Mutational Analysis of a Helical Minibinder for a C-Type Lectin Domain

The target is a C-type lectin domain-containing protein from the Percomorphaceae, a large group of ray-finned fishes.

Target sequence: DLMSVLFLFTVSCVTGCPSGWTRYGQRCFFVDTRHLTMAELSCISHGGNLASIHSSWENLCIRHLIYQTCRAYVTAWIGLFDAIQEGKWMWTDGSRVAYTSWGSGEPNNVGHGGEHCTEINWGGSHYWNDIPCHFRKPFVCARKL

The site of interest lies along one of its helices and the neighbouring strands and loops. The binder is a two-helix protein of 63 residues.

Starting binder sequence: MTPVEEFIAEYKQMVSDFLDYAGEQGITDPDYIRDELDEMREAYKDGLEEGEAWEAELEAAAQ

This is the structural model for those sequences.
């Protein structure tokens, strides 16, 4: 029947991730160890975006991938930003913001010229922190399978 | 592997990697280690539910 065919087609189109990317659930992730300020453009060049995070499980997966890639729980860029309108956080991939993992007292916007970008692994923990976008750090890209 | 089996395998690896990291860094505070493991367990519960839902979809499509 049509529903079975559409589901099987969807399952059949779920291929492995591109070389160098790691699958978690139904998305592919990549950690780039280069320290870049314009990380979104780099992710776009690989067919993805800076990673959006939609559950505590995805947050844990991304932290684990950072550890595997960097041999430490280093801070890294993720795709949450509020540069268009202060306090209105958005994912660069356009997905809905519902899950967040801000650290205590974050976001606090105390950096020079405001803190419009987001790092994961703040303080070596699962928390996110808002930080000025001009810092250079590793970053996490995501794309659909 | 099934989606649930993938979630279980990934969770076990994540716990192992965290404990190795803590040992390598000399982190011995039992409250900190417990709190992090608790957070990982809660995240795993969410992932397990997601994997179970995915498995049910695959099984339904196979019928």
């Amino acid at each position: 029947d049509l529903m079975s065919v559409l589901f099987l087609f969807t399952v059949s189109c779920v291929t492995g991730c591109p070389s160098g990317w790691t699958r978690y659930g139904q998305r592919c992730f990549f950690v780039d160890t280069r320290h870049l300020t314009m990380a979104e453009l780099s992710c776009i060049s690989h067919g993805g975006n800076l990673a959006s995070i939609h559950s505590s499980w995805e947050n844990l997966c991304i932290r684990h991938l950072i550890y595997q890639t960097c041999r430490a729980y280093v801070t890294a860029w993720i795709g949450l930003f509020d540069a268009i309108q202060e306090g209105k956080w958005m994912w660069t991939d356009g997905s809905r913001v519902a899950y967040t993992s801000w650290g205590s007292g974050e976001p606090n916007n105390v950096g020079h010229g405001g803190e419009h970008c987001t790092e994961i692994n703040w303080g070596g923990s699962h928390y996110w922190n808002d930080i000025p976008c001009h810092f250079r750090k590793p970053f996490v890209c995501a794309r659909k399978l | 592997m099934t989606p649930v089996e993938e979630f279980i395998a990934e969770y076990k690896q994540m716990v192992s990697d965290f404990l190795d990291y803590a040992g390598e860094q000399g982190i011995t505070d039992p409250d900190y280690i417990r709190d992090e493991l608790d957070e990982m367990r809660e995240a795993y519960k969410d992932g397990l539910e997601e994997g179970e839902a995915w498995e049910a979809e695959l099984e339904a499509a196979a019928q």

The target's helix presents Ser56, Trp57, Leu60, Cys61, Arg63, His64 and Tyr67. Around it lie the target's strand residues Arg23 and Tyr24, a loop bearing Tyr73, and another running from Gly124 to Tyr127. All structures and outcomes described here are computed rather than measured, with each predicted complex scored where the two proteins meet.

Each design is made from the best one so far, the incumbent, and compared with it. The first incumbent is the starting binder, which cannot be placed reliably on the target. From here on, residues belong to the binder unless identified as the target's.

1. The mutations F7N and Y11R, both in helix 1, give a design that scores below the incumbent. Two aromatic side chains give way to a small amide and a positive charge. Neither binder has a dependable pose, so contacts cannot explain the difference, although the loss of nonpolar surface may contribute. Both mutations are dropped.

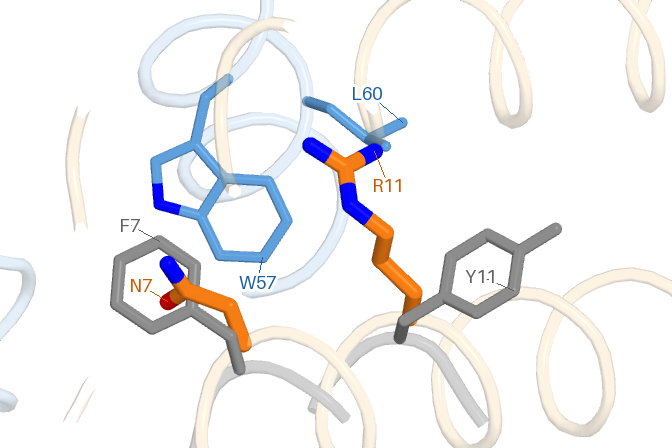
F7N and Y11R near target Trp57 and Leu60, with old side chains in gray, new ones in orange and target residues in blue. Here and below, any dashes link polar atoms that lie close in one sampled model; the discussion ignores those that don't recur across predictions.

2. With A43F in helix 2, the design ranks lower than the incumbent. A methyl group becomes a bulky aromatic side chain, yet the binder's position remains uncertain, leaving no contacts to interpret. Added hydrophobic bulk is evidently not enough in itself, and Ala43 stays.

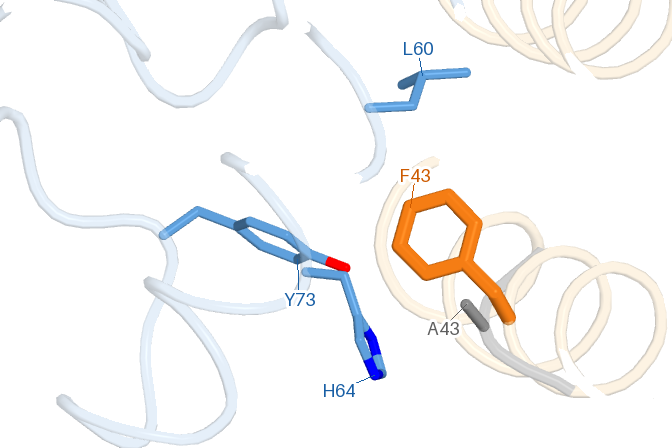
A43F with target Leu60, His64 and Tyr73, the old binder laid onto the new pose.

3. The design combining E10L in helix 1 with A61Y in helix 2 scores far above the incumbent. The binder now has a well-defined pose, in which Leu10 rests against target Tyr24 and Trp57, while Tyr61 makes no lasting contact with the target. Leucine plausibly suits these aromatic rings better than glutamate, whose charge is costly to withdraw from water. The mutations are not tested separately, however, so the gain belongs to the pair. Both are carried forward.

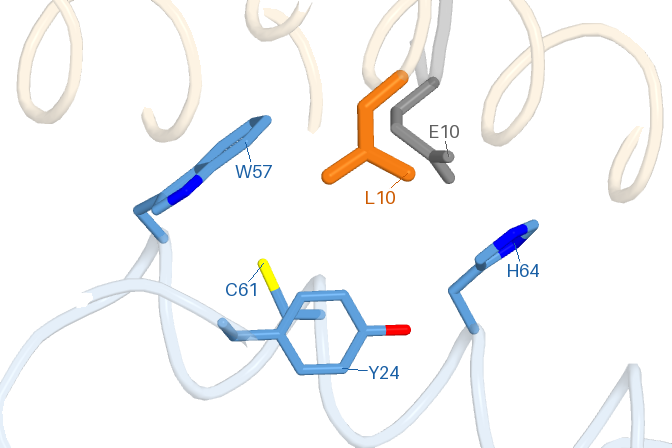
E10L with target Tyr24, Trp57, Cys61 and His64.

4. Introducing V4L and D17W into helix 1 yields a design that is inferior by the score. Position 4 has no steady partner as either valine or leucine. Asp17 lies against target His64 and Tyr67 and forms a hydrogen bond to the histidine. Trp17 keeps the packing and also reaches target Gln68, but the hydrogen bond is lost, although Gln13 gains one to the same histidine. The aspartate's polar interaction may be worth more than the extra surface, but an effect of V4L cannot be excluded. Neither mutation is kept.

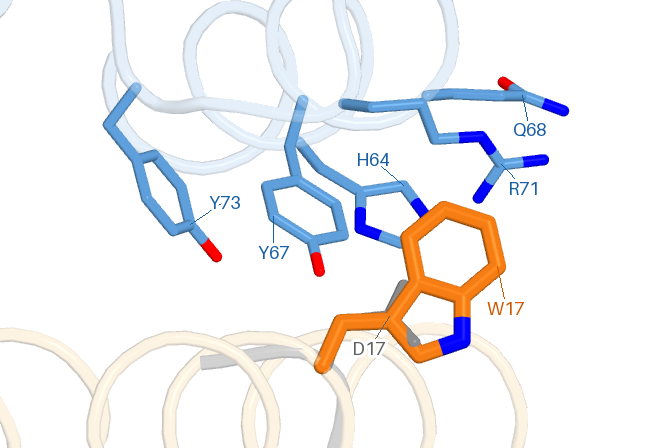
D17W with target His64, Tyr67, Gln68, Arg71 and Tyr73.

5. The single mutation D17R ranks far lower than the incumbent. The short, acidic partner of target His64 and Tyr67 becomes long and basic, and the binder no longer has a reliable pose. Taken with the previous design, this suggests that the site prefers a compact hydrogen-bond acceptor beside the histidine. Asp17 is retained.

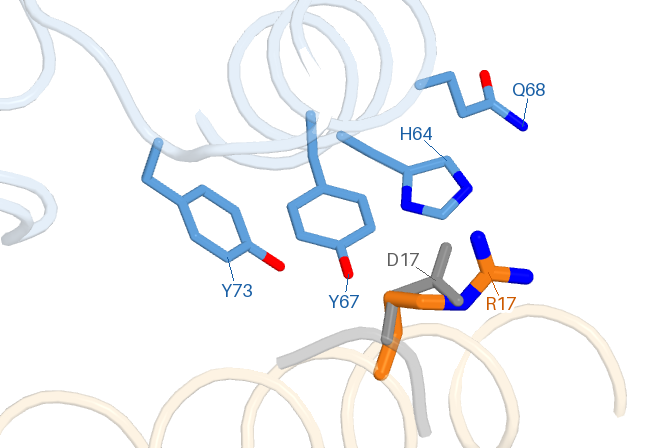
D17R with target His64, Tyr67, Gln68 and Tyr73.

6. In helix 2, E39D produces a design that scores below the incumbent. Both glutamate and aspartate lie against target His126 and carry the same charge, so the contacts do not account for the decline. Aspartate's shorter reach and lower helix propensity are possible causes. Glu39 remains.

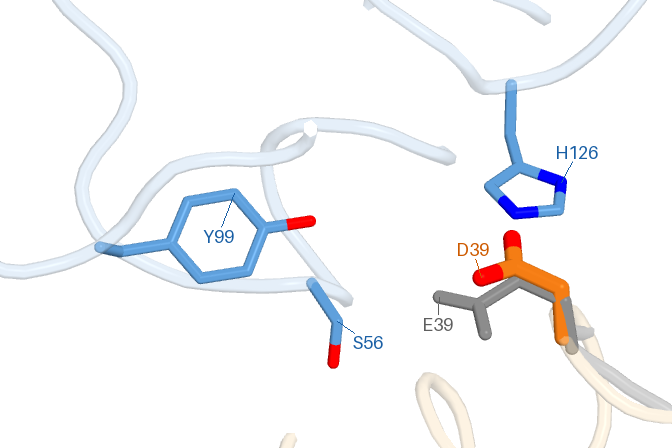
E39D with target Ser56, Tyr99 and His126.

7. The mutations P3V and E24L alter opposite ends of helix 1, and the design ranks lower. Pro3 rests on target Phe9, whereas Val3 has no stable contact, and Trp54 in helix 2 loses its own contact with that phenylalanine. At the other end, Glu24 grazes target Tyr67, but Leu24 finds no partner. Both new side chains thus add nonpolar surface without engaging the target. This comparison cannot divide the loss between them, and both are discarded.

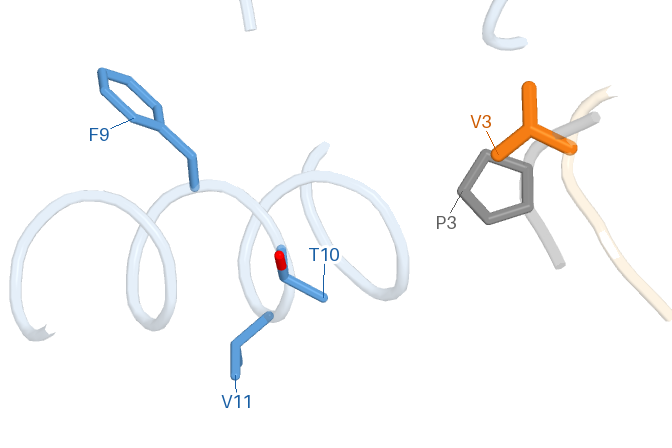
P3V with target Phe9, Thr10 and Val11.

8. Pairing F18L in helix 1 with E36P in helix 2 gives a design that is far inferior by the score. In the incumbent, Phe18 meets target Tyr73 through packing and a backbone hydrogen bond. Glu36 forms a salt bridge with target Arg63, lies against target Ser125 and His126, and hydrogen-bonds to both the backbone and the side chain of that histidine. The mutant cannot be positioned with confidence. Proline lacks the carboxylate and tends to break helices, which offers a likely explanation, although losing the ring at position 18 may also matter. The incumbent stands.

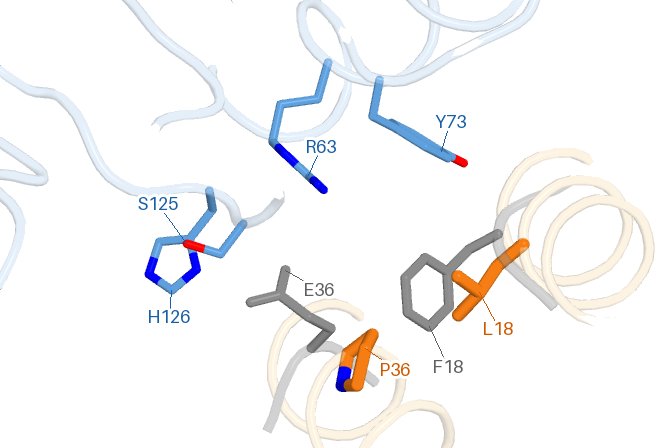
E36P and F18L with target Arg63, Tyr73, Ser125 and His126.

9. With M14I, in the middle of helix 1, the design scores above the incumbent. Met14 contacts Trp57, Leu60, Cys61 and His64 on the target's helix, and Ile14 keeps all but the cysteine. Pro3 and Trp54 also part from target Phe9, which shows that those contacts are dispensable here. Since no new partner accounts for the gain, one inference is that the less flexible isoleucine fits this largely nonpolar patch more neatly. M14I is carried forward.

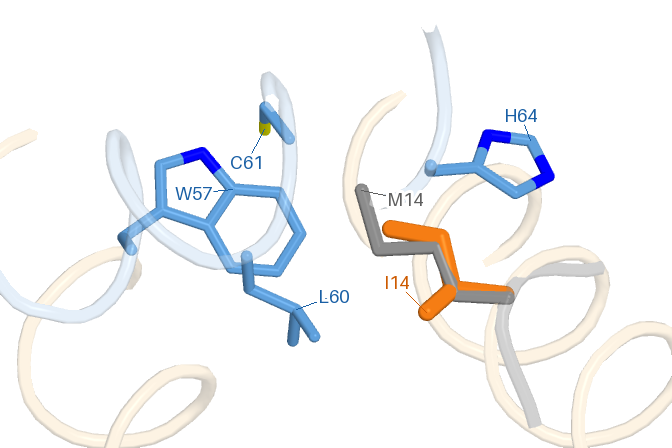
M14I with target Trp57, Leu60, Cys61 and His64.

10. The mutation E50Q in helix 2 leaves the rank essentially unchanged. Glu50 sits near target Glu58, a like charge, whereas the neutral Gln50 only brushes target Ser55. The pose shifts, and Phe18 loses its backbone hydrogen bond to target Tyr73. Any relief of repulsion appears to be small or offset by the rearrangement, and Glu50 is kept.

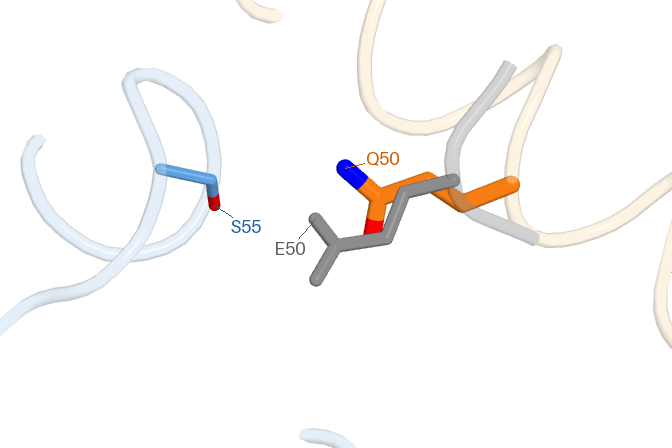
E50Q with target Ser55.

11. A design carrying F18W scores about level with the incumbent. Trp18 lies against target Tyr73 as Phe18 does, though without the backbone hydrogen bond. This part of helix 1 seems to accept either aromatic side chain and to gain nothing from the larger one. Phe18 stays.

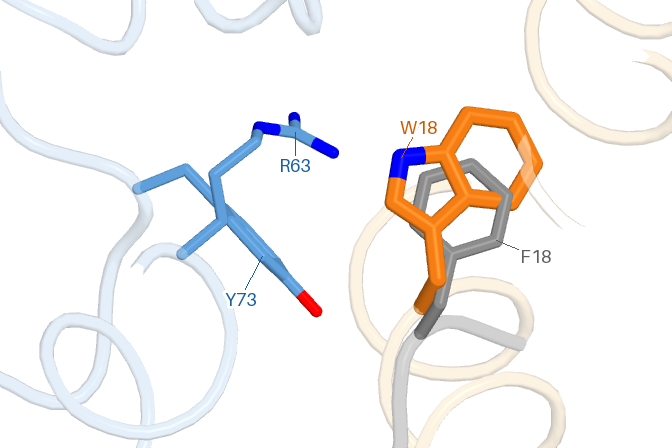
F18W with target Arg63 and Tyr73.

12. The mutation E36Q places the design far below the incumbent. Glutamine has nearly the shape of glutamate but no charge. The salt bridge to target Arg63 and the hydrogen bonds to target His126 disappear, leaving only glancing contact with target Arg63, Gly124, Ser125 and His126. The binder also shifts, and the backbone hydrogen bond from Phe18 to target Tyr73 is lost. Glutamine, unlike the proline of design 8, is well suited to a helix, so the result points to a need for the carboxylate itself. Glu36 is retained.

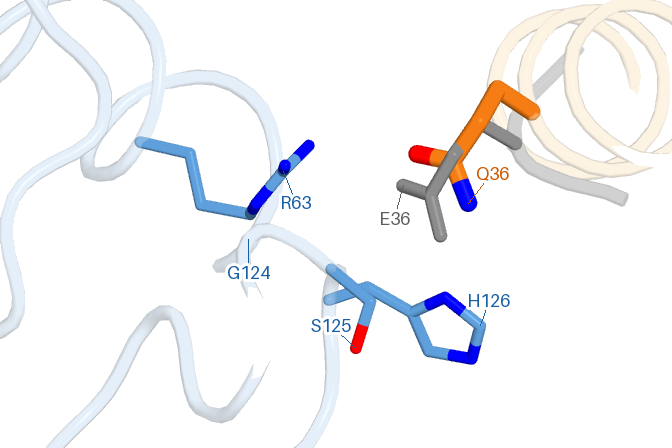
E36Q with target Arg63, Gly124, Ser125 and His126.

13. When F7V is made in helix 1, the design is superior by the score. Both side chains rest on target Trp57, and the contacts that change lie elsewhere. Glu6 gains a salt bridge with target Arg23 and Glu50 comes to lie against target Trp57, while Phe18 gives up its backbone hydrogen bond to target Tyr73. The smaller valine may let both helices settle around the tryptophan while preserving a nonpolar contact with it. This design becomes the incumbent.

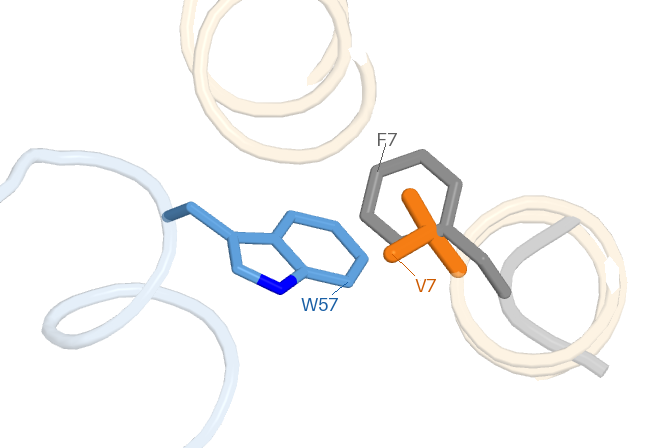
F7V with target Trp57.

14. The design with W54Q, late in helix 2, ranks alongside the incumbent. Trp54 leans on target Gln26, whereas Gln54 merely skims target Gly25 and Gln26. The large ring apparently contributes little at this edge of the site. The mutation is not adopted.

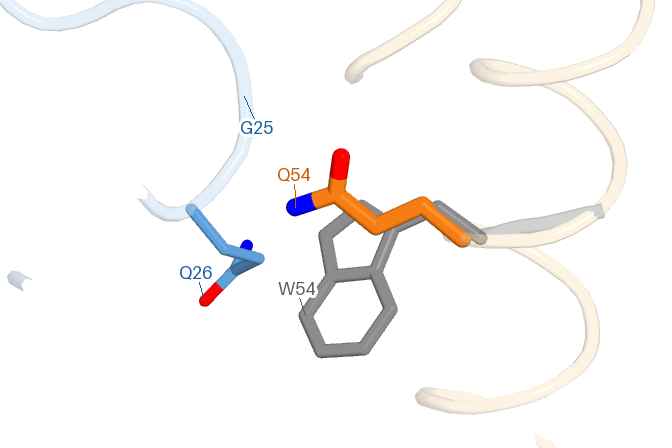
W54Q with target Gly25 and Gln26.

15. In helix 2, Y44R makes no appreciable difference to the score. Tyrosine and arginine alike make only marginal contact with target Trp57, which probably explains why so different a side chain is tolerated. Glu50 loses its packing against that tryptophan at no evident cost. Tyr44 remains.

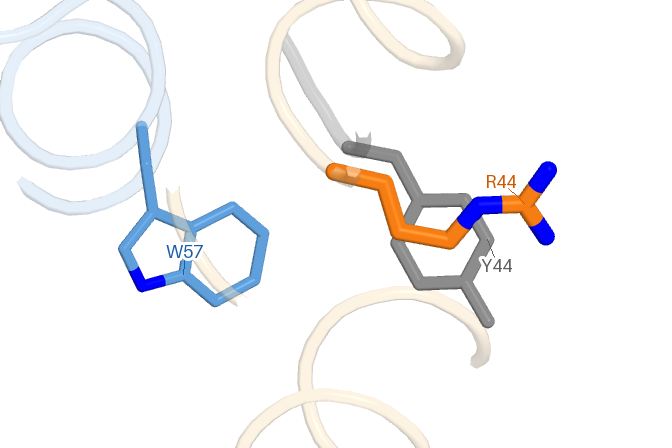
Y44R with target Trp57.

16. Made alone, E24L scores on a par with the incumbent. The faint contact of Glu24 with target Tyr67 vanishes, and Leu24 again has no steady partner. This hints that P3V is the costlier mutation in design 7, although the incumbent has changed between the two comparisons. Glu24 is kept.

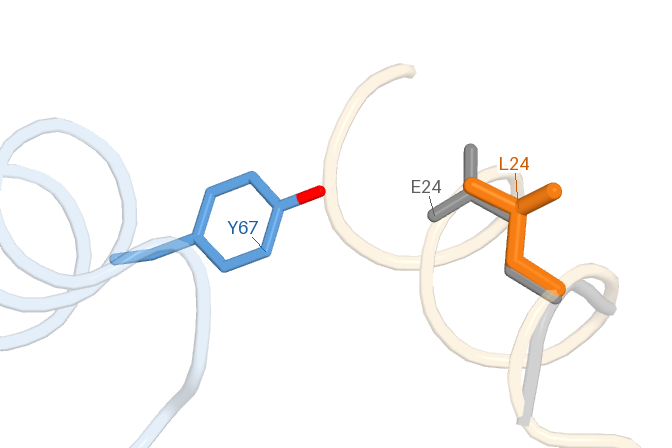
E24L with target Tyr67.

17. With E6Q, near the start of helix 1, the design is roughly equivalent by the score. The salt bridge to target Arg23 is lost, and Gln6 makes no regular contact in its place. That bridge is therefore unlikely to be the main benefit of F7V. The contrast with E36Q is instructive: the same substitution matters little for a lone salt bridge here and greatly for one embedded in a network of hydrogen bonds. Glu6 stays.

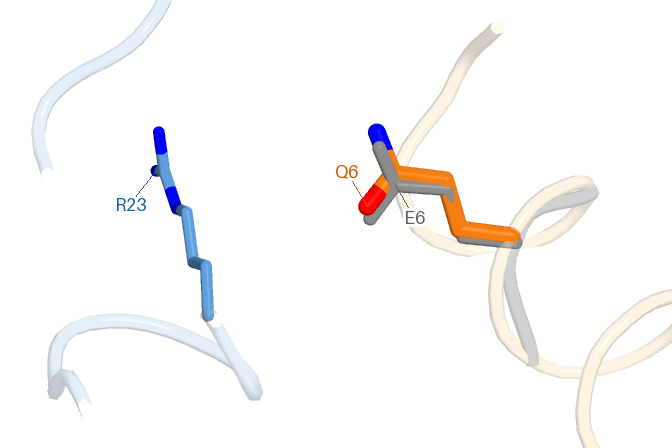
E6Q with target Arg23.

18. Together, F18M and Y21R in helix 1 rank lower than the incumbent. Phe18 contacts target Tyr73, and Tyr21 lies across target Tyr67, Ala72 and Tyr73. Met18 has no steady contact, while Arg21 keeps the tyrosines but loses the alanine. Elsewhere, Asp17 no longer rests on target Tyr67, Tyr32 loses its hydrogen bond to the backbone of target Gly124, and Glu36 loses its salt bridge with target Arg63, although Glu39 gains a hydrogen bond to target His126. The aromatic pair may help to seat this whole end of the binder, but their individual shares are unknown. Neither mutation is kept.

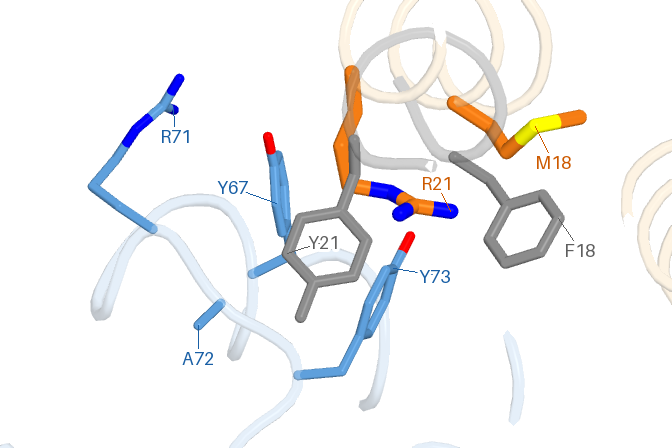
Y21R and F18M with target Tyr67, Arg71, Ala72 and Tyr73.

The best overall is design 13, which carries F7V, E10L, M14I and A61Y. It ranks far higher than the starting binder, and its interface is predicted with confidence.

Final binder sequence: MTPVEEVIALYKQIVSDFLDYAGEQGITDPDYIRDELDEMREAYKDGLEEGEAWEAELEAYAQ

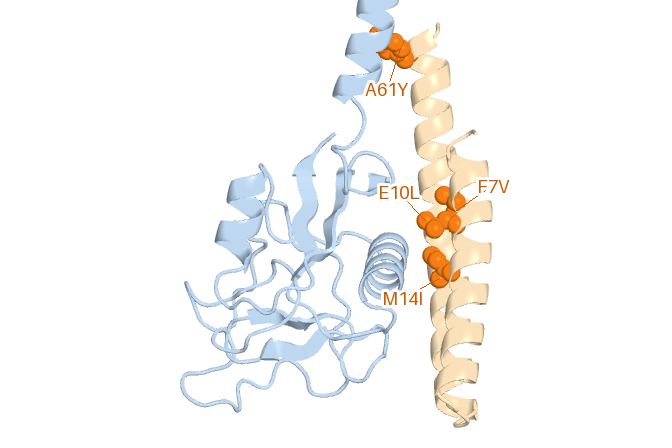
The final complex, with the target in pale blue, the binder in pale orange and the side chains that differ from the start as orange spheres.

The predictions favor a binder that surrounds target Trp57 and Leu60 with nonpolar side chains, mostly of modest size. Val7, Leu10 and Ile14 supply these from helix 1, joined by Tyr11, while Met40 and Ala43 contribute from helix 2. Farther along the site, the predictions favor aromatic residues at positions 18 and 21 against target Tyr73, with either phenylalanine or tryptophan serving at 18.

They also favor two well-placed carboxylates: Asp17 beside target His64, and Glu36 between target Arg63 and His126. The changes most clearly to avoid are arginine at 17 and removal of the charge at 36, followed by phenylalanine at 43 and aspartate at 39. Polar replacements at 7 and 11 together, and the loss of both rings at 18 and 21, are also disfavored. Positions 6, 24, 44, 50 and 54 each tolerate the substitution tested, and appear to matter much less to predicted binding.